Researcher: The target is an ORC1/DEAH AAA+ ATPase domain-containing protein from Nostocales: MLRYQYYRELIDKLTDSKNINLYGKEGIGKTYTVRECLLKDIQLQAVYLSLEYPFYLDNLFEAIAMSFELYYSLEWSQVVNCLSQGASKLLVLDNFDRLHLASENFAEDLSRLKMLADLDNFSILTISRLPLKYFHFASFTNCFEDFIMDGSNCWIF

The starting minibinder, our first template, has 89 residues: MSSDEPAKVMALYSDSSASNRDVARLHELLSARLRGGDTVAVISVRPGEVKVFLRPRSERRYRLIATLPRPPGATPEEIADEVVRAVNR

Here is the predicted structure of the unmutated complex.
């Protein structure tokens, strides 16, 4: 779990529509920090999806749309247009490494996610073991700030 | 032709009111029990309720088929039972 000053920094950046990749070793407390703390404290309409589940990987963009209560099958550009309106929003994609490993159309998936990341009322928080710069897709990864969790900024139990 | 194909299941608890383990368990239970090849979405955006949507495989739109109570402490098994009953009605 992040120490308080770093935890507040993370919340403030996401509230300001920044895109963040929270990364660190398995078991350091990334998911706990986000699900048990950040998502309960943050003042945004927030959606959490774990990409460890294959059905979500196969239907990622539909799952995103439905989680934001867009229950009709829409083209992705229409979903993005709907989400570009209204109050600030947060999408959390946990286990983001699984998209790199398992997606049949990884570049297309990142291109679609970039359309959300570019919105001025939308923030994406990815959770991974590795920095996003390792994904070799600069147009997407340049939208993100890598935010490490390690022994320098966490309480470890 | 009657389909014995498993339904495609999406279980989404968007406000983190359930643990990842509970969501995964719910998805597992529904995937094992629902047939017909349709897509079933089980969504909780508010504590205390679960919405069940159905999209036939030939269609692009979800239909809300049930809004079920989700009492405090309800198990994935209990929710799955209610969802299966609603889908099979």
């Amino acid at each position: 779990m992040l120490r308080y000053q770093y935890y507040r920094e993370l919340i403030d950046k996401l509230t300001d529509s920044k895109n963040i990749n929270l990364y660190g070793k398995e078991g350091i407390g990334k998911t706990y920090t986000v699900r048990e703390c950040l998502l309960k404290d943050i003042q945004l309409q927030a959606v959490y999806l774990s990409l460890e589940y294959p059905f979500y990987l196969d239907n990622l963009f539909e799952a995103i749309a439905m989680s934001f209560e867009l229950y009709y099958s829409l083209e992705w550009s229409q979903v993005v247009n709907c989400l570009s309106q209204g109050a600030s929003k947060l999408l959390v994609l946990d286990n983001f490494d699984r998209l790199h490993l398992a997606s049949e159309n990884f570049a297309e998936d990142l291109s679609r996610l970039k359309m959300l990341a570019d919105l001025d009322n939308f923030s994406i928080l990815t959770i991974s073991r590795l920095p996003l710069k390792y994904f070799h897709f600069a147009s997407f990864t340049n939208c993100f700030e890598d935010f490490i969790m390690d022994g320098s900024n966490c309480w470890i139990f | 032709m009657s389909s014995d194909e498993p339904a495609k299941v999406m279980a989404l608890y968007s406000d983190s009111s359930a643990s990842n383990r509970d969501v995964a368990r719910l998805h597992e239970l529904l995937s094992a029990r629902l047939r017909g090849g349709d897509t079933v979405a089980v969504i909780s955006v508010r504590p205390g309720e679960v919405k069940v949507f159905l999209r036939p495989r030939s269609e692009r739109r979800y239909r809300l088929i049930a809004t079920l109570p989700r009492p405090p402490g309800a198990t994935p098994e209990e929710i799955a039972d209610e969802v299966v009953r609603a889908v099979n009605r």

Where do they meet?

Modeller: The binder's first strand lies against target Phe55, Tyr56 and Ala63, and its next two strands cover target Met66 and Tyr71. Its first helix reaches target Arg35, Tyr48 and Tyr53. All structures and binding effects here are predicted, not measured.

Researcher: Is R60M a gain or a loss for binding?

Modeller: Seemingly neither; the prediction is a wash. This loop position makes a backbone hydrogen bond to target Ser73, which methionine preserves.

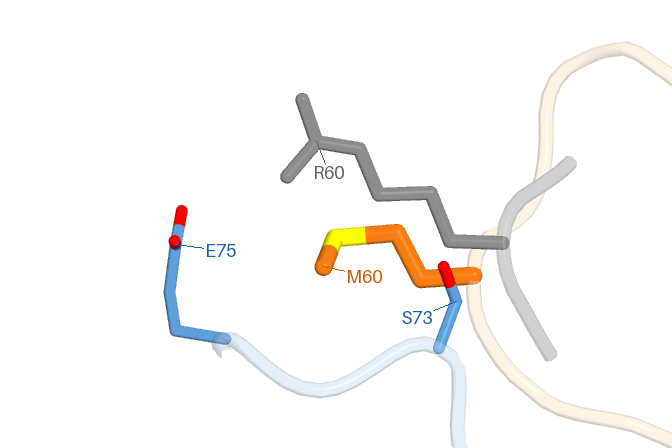
R60M near target Ser73 and Glu75, with the old side chain gray, the new one orange and target residues blue. In every panel, a dashed line is a polar contact in that particular model; some don't hold up in repeat predictions, and the text doesn't count them.

Researcher: What happens to affinity with S14A?

Modeller: Predicted affinity holds steady. The loop serine only grazes the target; alanine rests against target Ser67, to no evident benefit.

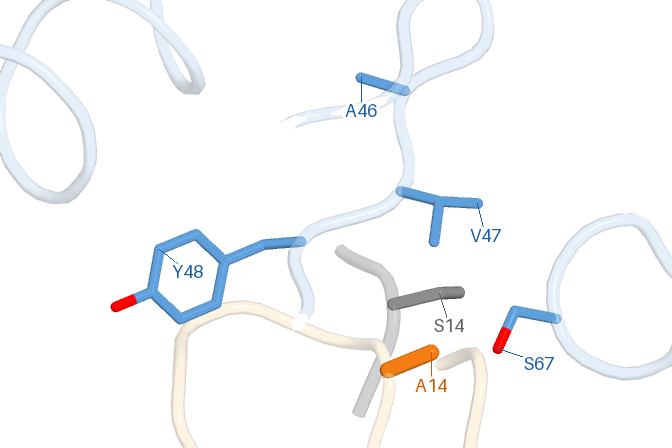
S14A beside target Val47, Tyr48 and Ser67.

Researcher: Will L12E+N20V let the binder engage more strongly?

Modeller: No, far less strongly in the prediction, with no reliable placement. In the template, strand residue Leu12 contacts target Tyr56 and Ala63, while helix residue Asn20 hydrogen-bonds to target Arg35 and Tyr48. Charge on a hydrophobic patch or the loss of those bonds could be responsible.

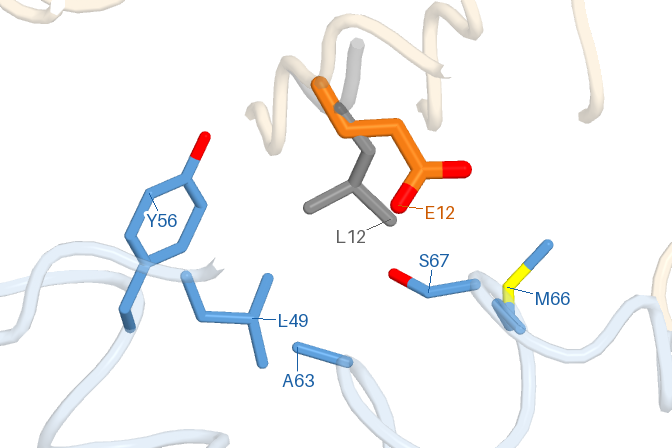
L12E laid onto the template's pose, near target Tyr56, Ala63 and Met66.

Researcher: Is binding gained or reduced with M10E?

Modeller: Predicted binding is sharply reduced, and the pose becomes uncertain. Met10, on the first strand, sits against target Phe55, Tyr56 and Ala63. Glutamate there may be repelled by nearby target Glu62.

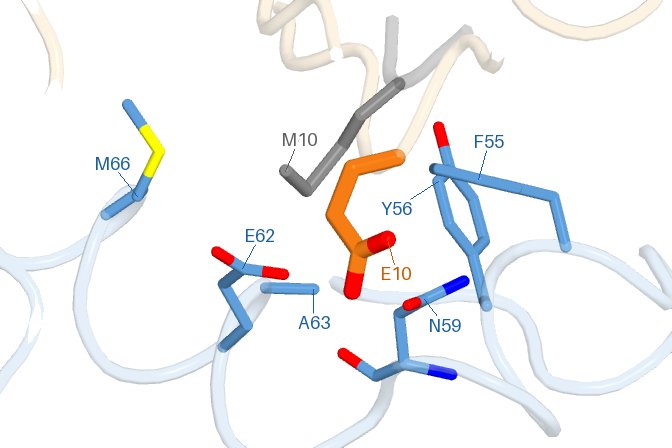
M10E laid onto the template's pose, near target Phe55, Tyr56 and Glu62.

Researcher: Does S16A damage binding?

Modeller: It doesn't; computed binding is stable. The loop serine brushes target Arg35, whereas alanine leans on target Leu39 and Lys40. The template keeps serine.

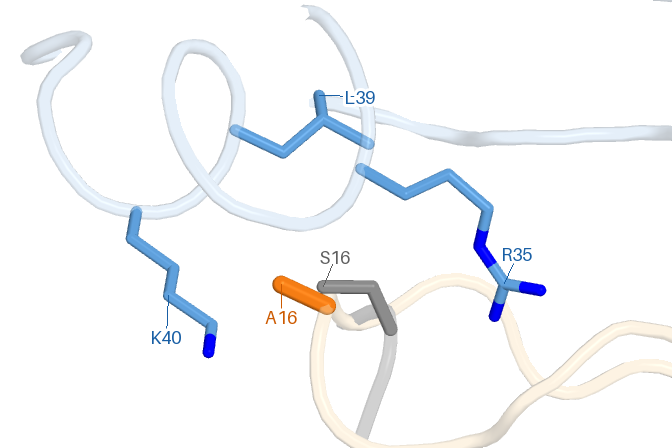
S16A with target Arg35, Leu39 and Lys40.

Researcher: What consequence does Y62M have?

Modeller: Essentially none for predicted binding. The binder's loop tyrosine hydrogen-bonds to target Glu62 and contacts target Met66 and Tyr71. Methionine keeps only the Met66 contact, suggesting that the ring and hydroxyl are dispensable here.

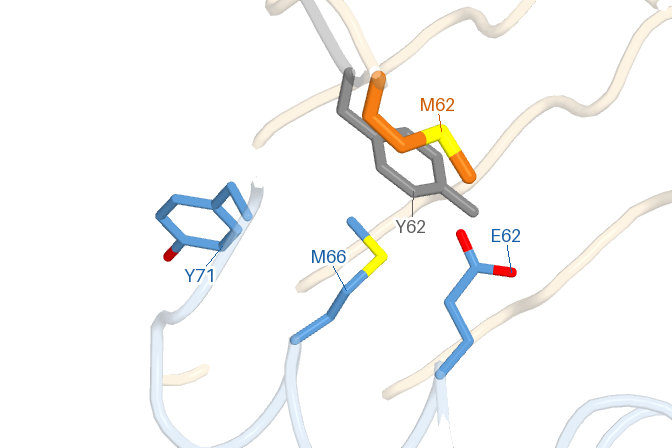
Y62M with target Glu62, Met66 and Tyr71.

Researcher: Is M10R a gain or a loss?

Modeller: Seemingly neither, as modelled. Arginine trades methionine's hydrophobic contacts for a hydrogen bond to target Asn59 and a salt bridge with target Glu62. Set beside M10E, this suggests that the sign of the charge matters.

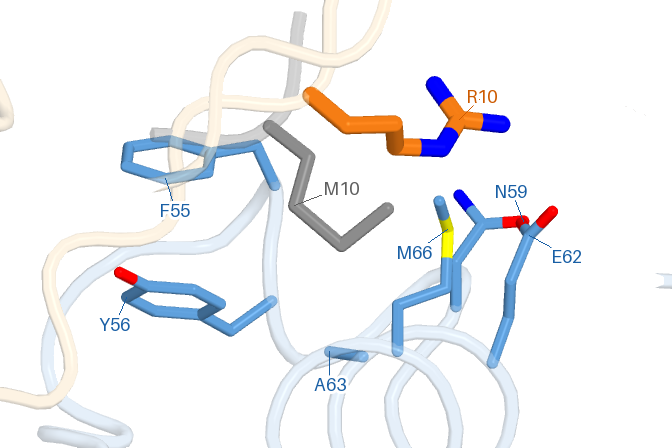
M10R among target Tyr56, Asn59 and Glu62.

Researcher: What happens to affinity with A11M+Y62F?

Modeller: Predicted affinity falls, and the candidate has no dependable pose. Binder Ala11 bonds to target Tyr56 through its strand backbone, an arrangement that extra bulk might disturb. Phenylalanine lacks the hydroxyl that reaches target Glu62, but so does the tolerated methionine, so the cause remains unclear.

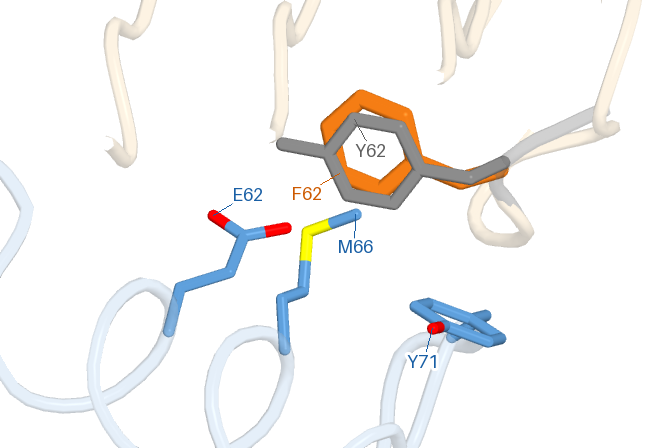
Y62F beside target Glu62, Met66 and Tyr71.

Researcher: Will F53A+R55Q make the binder engage more strongly?

Modeller: No, it is expected to bind far less strongly, and no convincing complex emerges. On the template's third strand, Phe53 covers target Met66 and Tyr71, and Arg55 forms a salt bridge with target Glu62. The candidate sheds both hydrophobic bulk and charge, and either could matter.

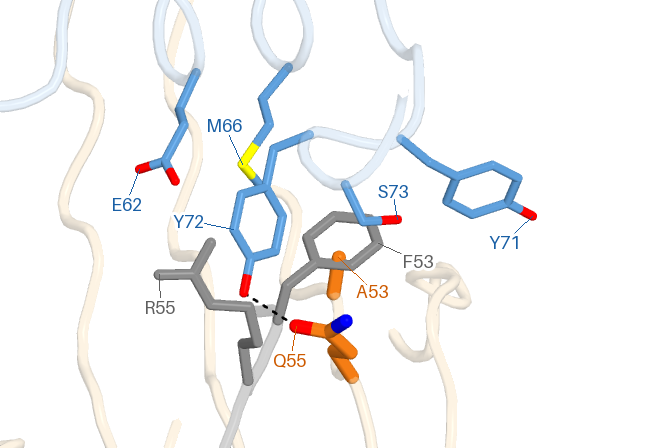
F53A+R55Q near target Glu62, Met66 and Tyr71.

Researcher: Is binding gained or reduced with T39S+R55M?

Modeller: Greatly reduced in the prediction, again without a trustworthy pose. Thr39, on the binder's second strand, has no steady target contact, so losing the Arg55 salt bridge is the likelier cause, though neither substitution is tested alone.

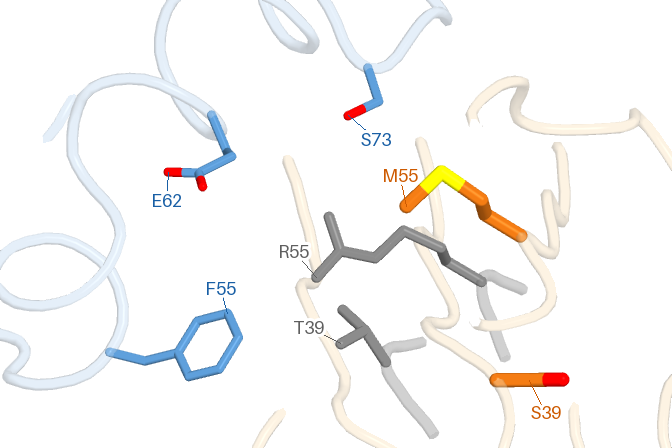
T39S+R55M with target Phe55, Glu62 and Ser73.

Researcher: Does S14P+A18M damage binding?

Modeller: It doesn't; predicted binding improves greatly, and this candidate becomes the template. Proline nestles against target Val47 and Ser67, which serine only skims, while Met18 keeps alanine's backbone bond to target Arg35. Binder Lys8 gains a salt bridge with target Glu62, and binder Ser16 a backbone bond to target Arg35. Proline may stiffen the loop in a useful shape, but the credit belongs to the pair.

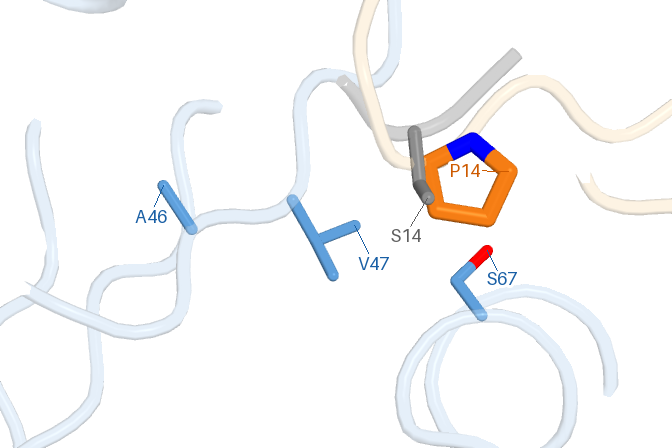
S14P beside target Ala46, Val47 and Ser67.

Researcher: What consequence does S16W+N20L have?

Modeller: Modelled binding becomes much weaker. Tryptophan touches target Leu39 but loses the backbone bond to target Arg35. Leucine stays against target Tyr53, yet cannot make asparagine's hydrogen bonds to target Arg35 and Tyr48. Nonpolar contact apparently replaces this polar network poorly.

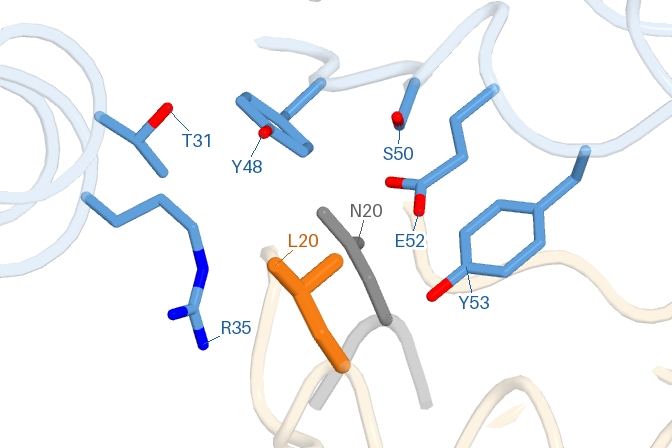
N20L among target Arg35, Tyr48 and Tyr53.

Researcher: On the current template, is S16A a gain or a loss?

Modeller: A predicted gain, and it is carried forward. Alanine retains the backbone bond to target Arg35 and adds packing against that residue and target Tyr48. The same substitution is neutral in the starting design, so the loop bearing Pro14 and Met18 probably positions it differently.

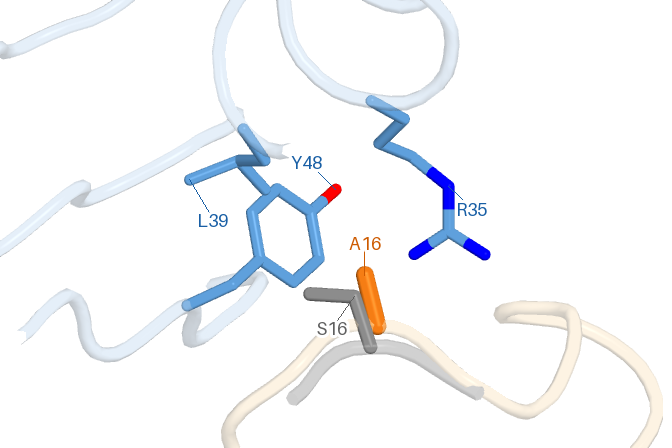
S16A with target Arg35, Leu39 and Tyr48.

Researcher: What happens to affinity with A16L?

Modeller: Computed affinity falls steeply. Leucine reaches target Leu39 and Tyr48, but the backbone bond to target Arg35 disappears, as does one between binder Pro14 and target Tyr48. The larger side chain likely pries the loop away.

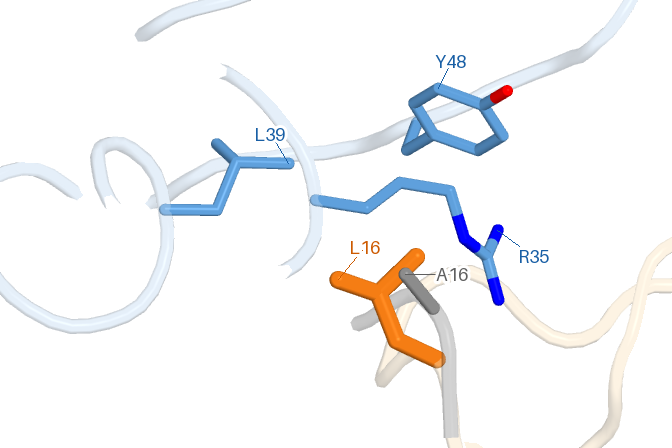
A16L with target Arg35, Leu39 and Tyr48.

Researcher: Will L12M+H27V let the binder engage more strongly?

Modeller: No, less strongly, by prediction. Methionine keeps leucine's contacts and adds target Met66, but valine, on the first helix, scarcely reaches target Phe55, where histidine rests. Binder Arg60 also loses its backbone bond to target Ser73. The missing ring contact may contribute, though the two effects cannot be separated.

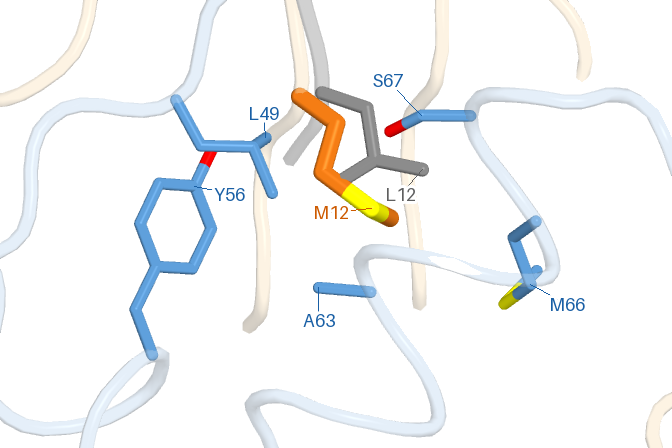
L12M among target Tyr56, Ala63 and Met66.

Researcher: Is binding gained or reduced with F53L?

Modeller: Gained, as modelled, and Leu53 joins the template. Leucine keeps phenylalanine's contact with target Tyr71 and gives up target Met66. The contacts alone don't explain the improvement.

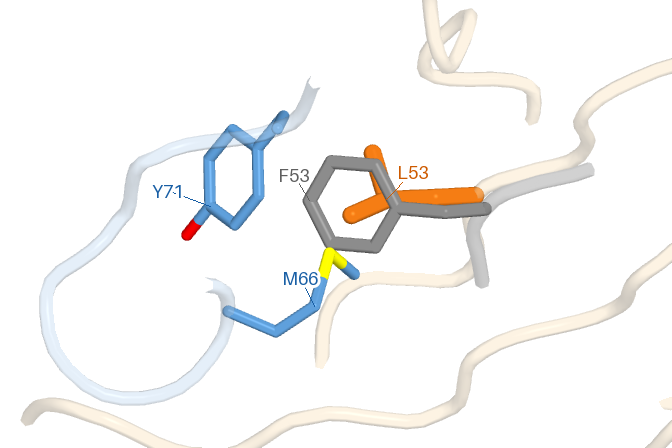
F53L beside target Met66 and Tyr71.

Researcher: Does L12Q+H27Y damage binding?

Modeller: It does; predicted binding suffers badly. Tyrosine maintains the contact with target Phe55. Glutamine hydrogen-bonds to target Ser67 and the target's Ala63 backbone, but abandons leucine's packing against target Tyr56 and Met66. A polar group in that hydrophobic patch is a plausible cause, although tyrosine may share the blame.

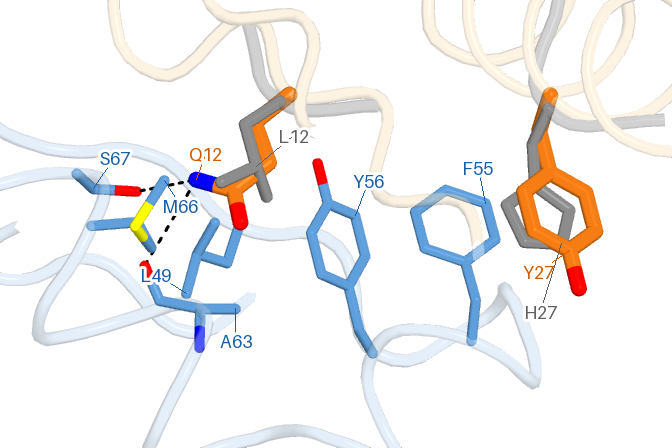
L12Q+H27Y with target Phe55, Tyr56, Ala63, Met66 and Ser67.

Researcher: Which candidate ranks best overall?

Modeller: The one carrying S14P+S16A+A18M+F53L, predicted to bind far better than the start, with a confidently modelled interface: MSSDEPAKVMALYPDASMSNRDVARLHELLSARLRGGDTVAVISVRPGEVKVLLRPRSERRYRLIATLPRPPGATPEEIADEVVRAVNR

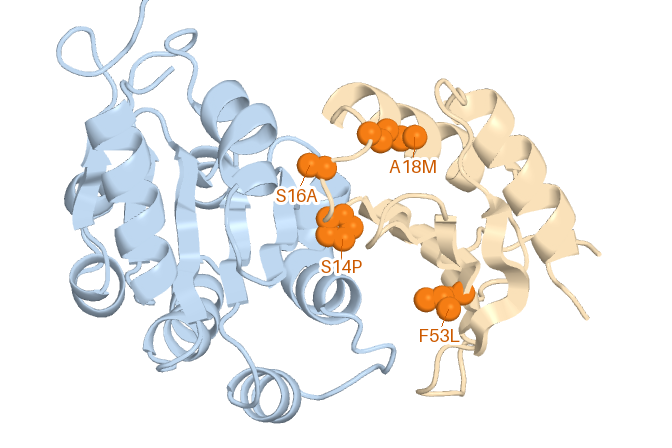
The final complex, with the target pale blue, the binder pale orange and side chains that differ from the start as orange spheres.

Researcher: What does this target want from a binder?

Modeller: The predictions favor a loop whose backbone bonds to target Arg35 and Tyr48, with Pro14 and Met18 together, a small alanine at binder position 16, and a hydrogen-bonding Asn20 just beyond. In the middle, they favor hydrophobic Leu12 against target Tyr56, Ala63 and Met66, with binder His27 retained against target Phe55. On the binder's third strand, leucine is preferred to phenylalanine at 53, and Arg55 appears worth keeping as a positive partner for target Glu62. Binder positions 60 and 62 each tolerate methionine, and position 10 accepts methionine or arginine.

The clearest things to avoid are negative charge at binder position 10 and bulk at 16. Polar residues at 12, nonpolar ones at 20 and uncharged ones at 55 also look unfavorable, though that evidence comes only from paired substitutions.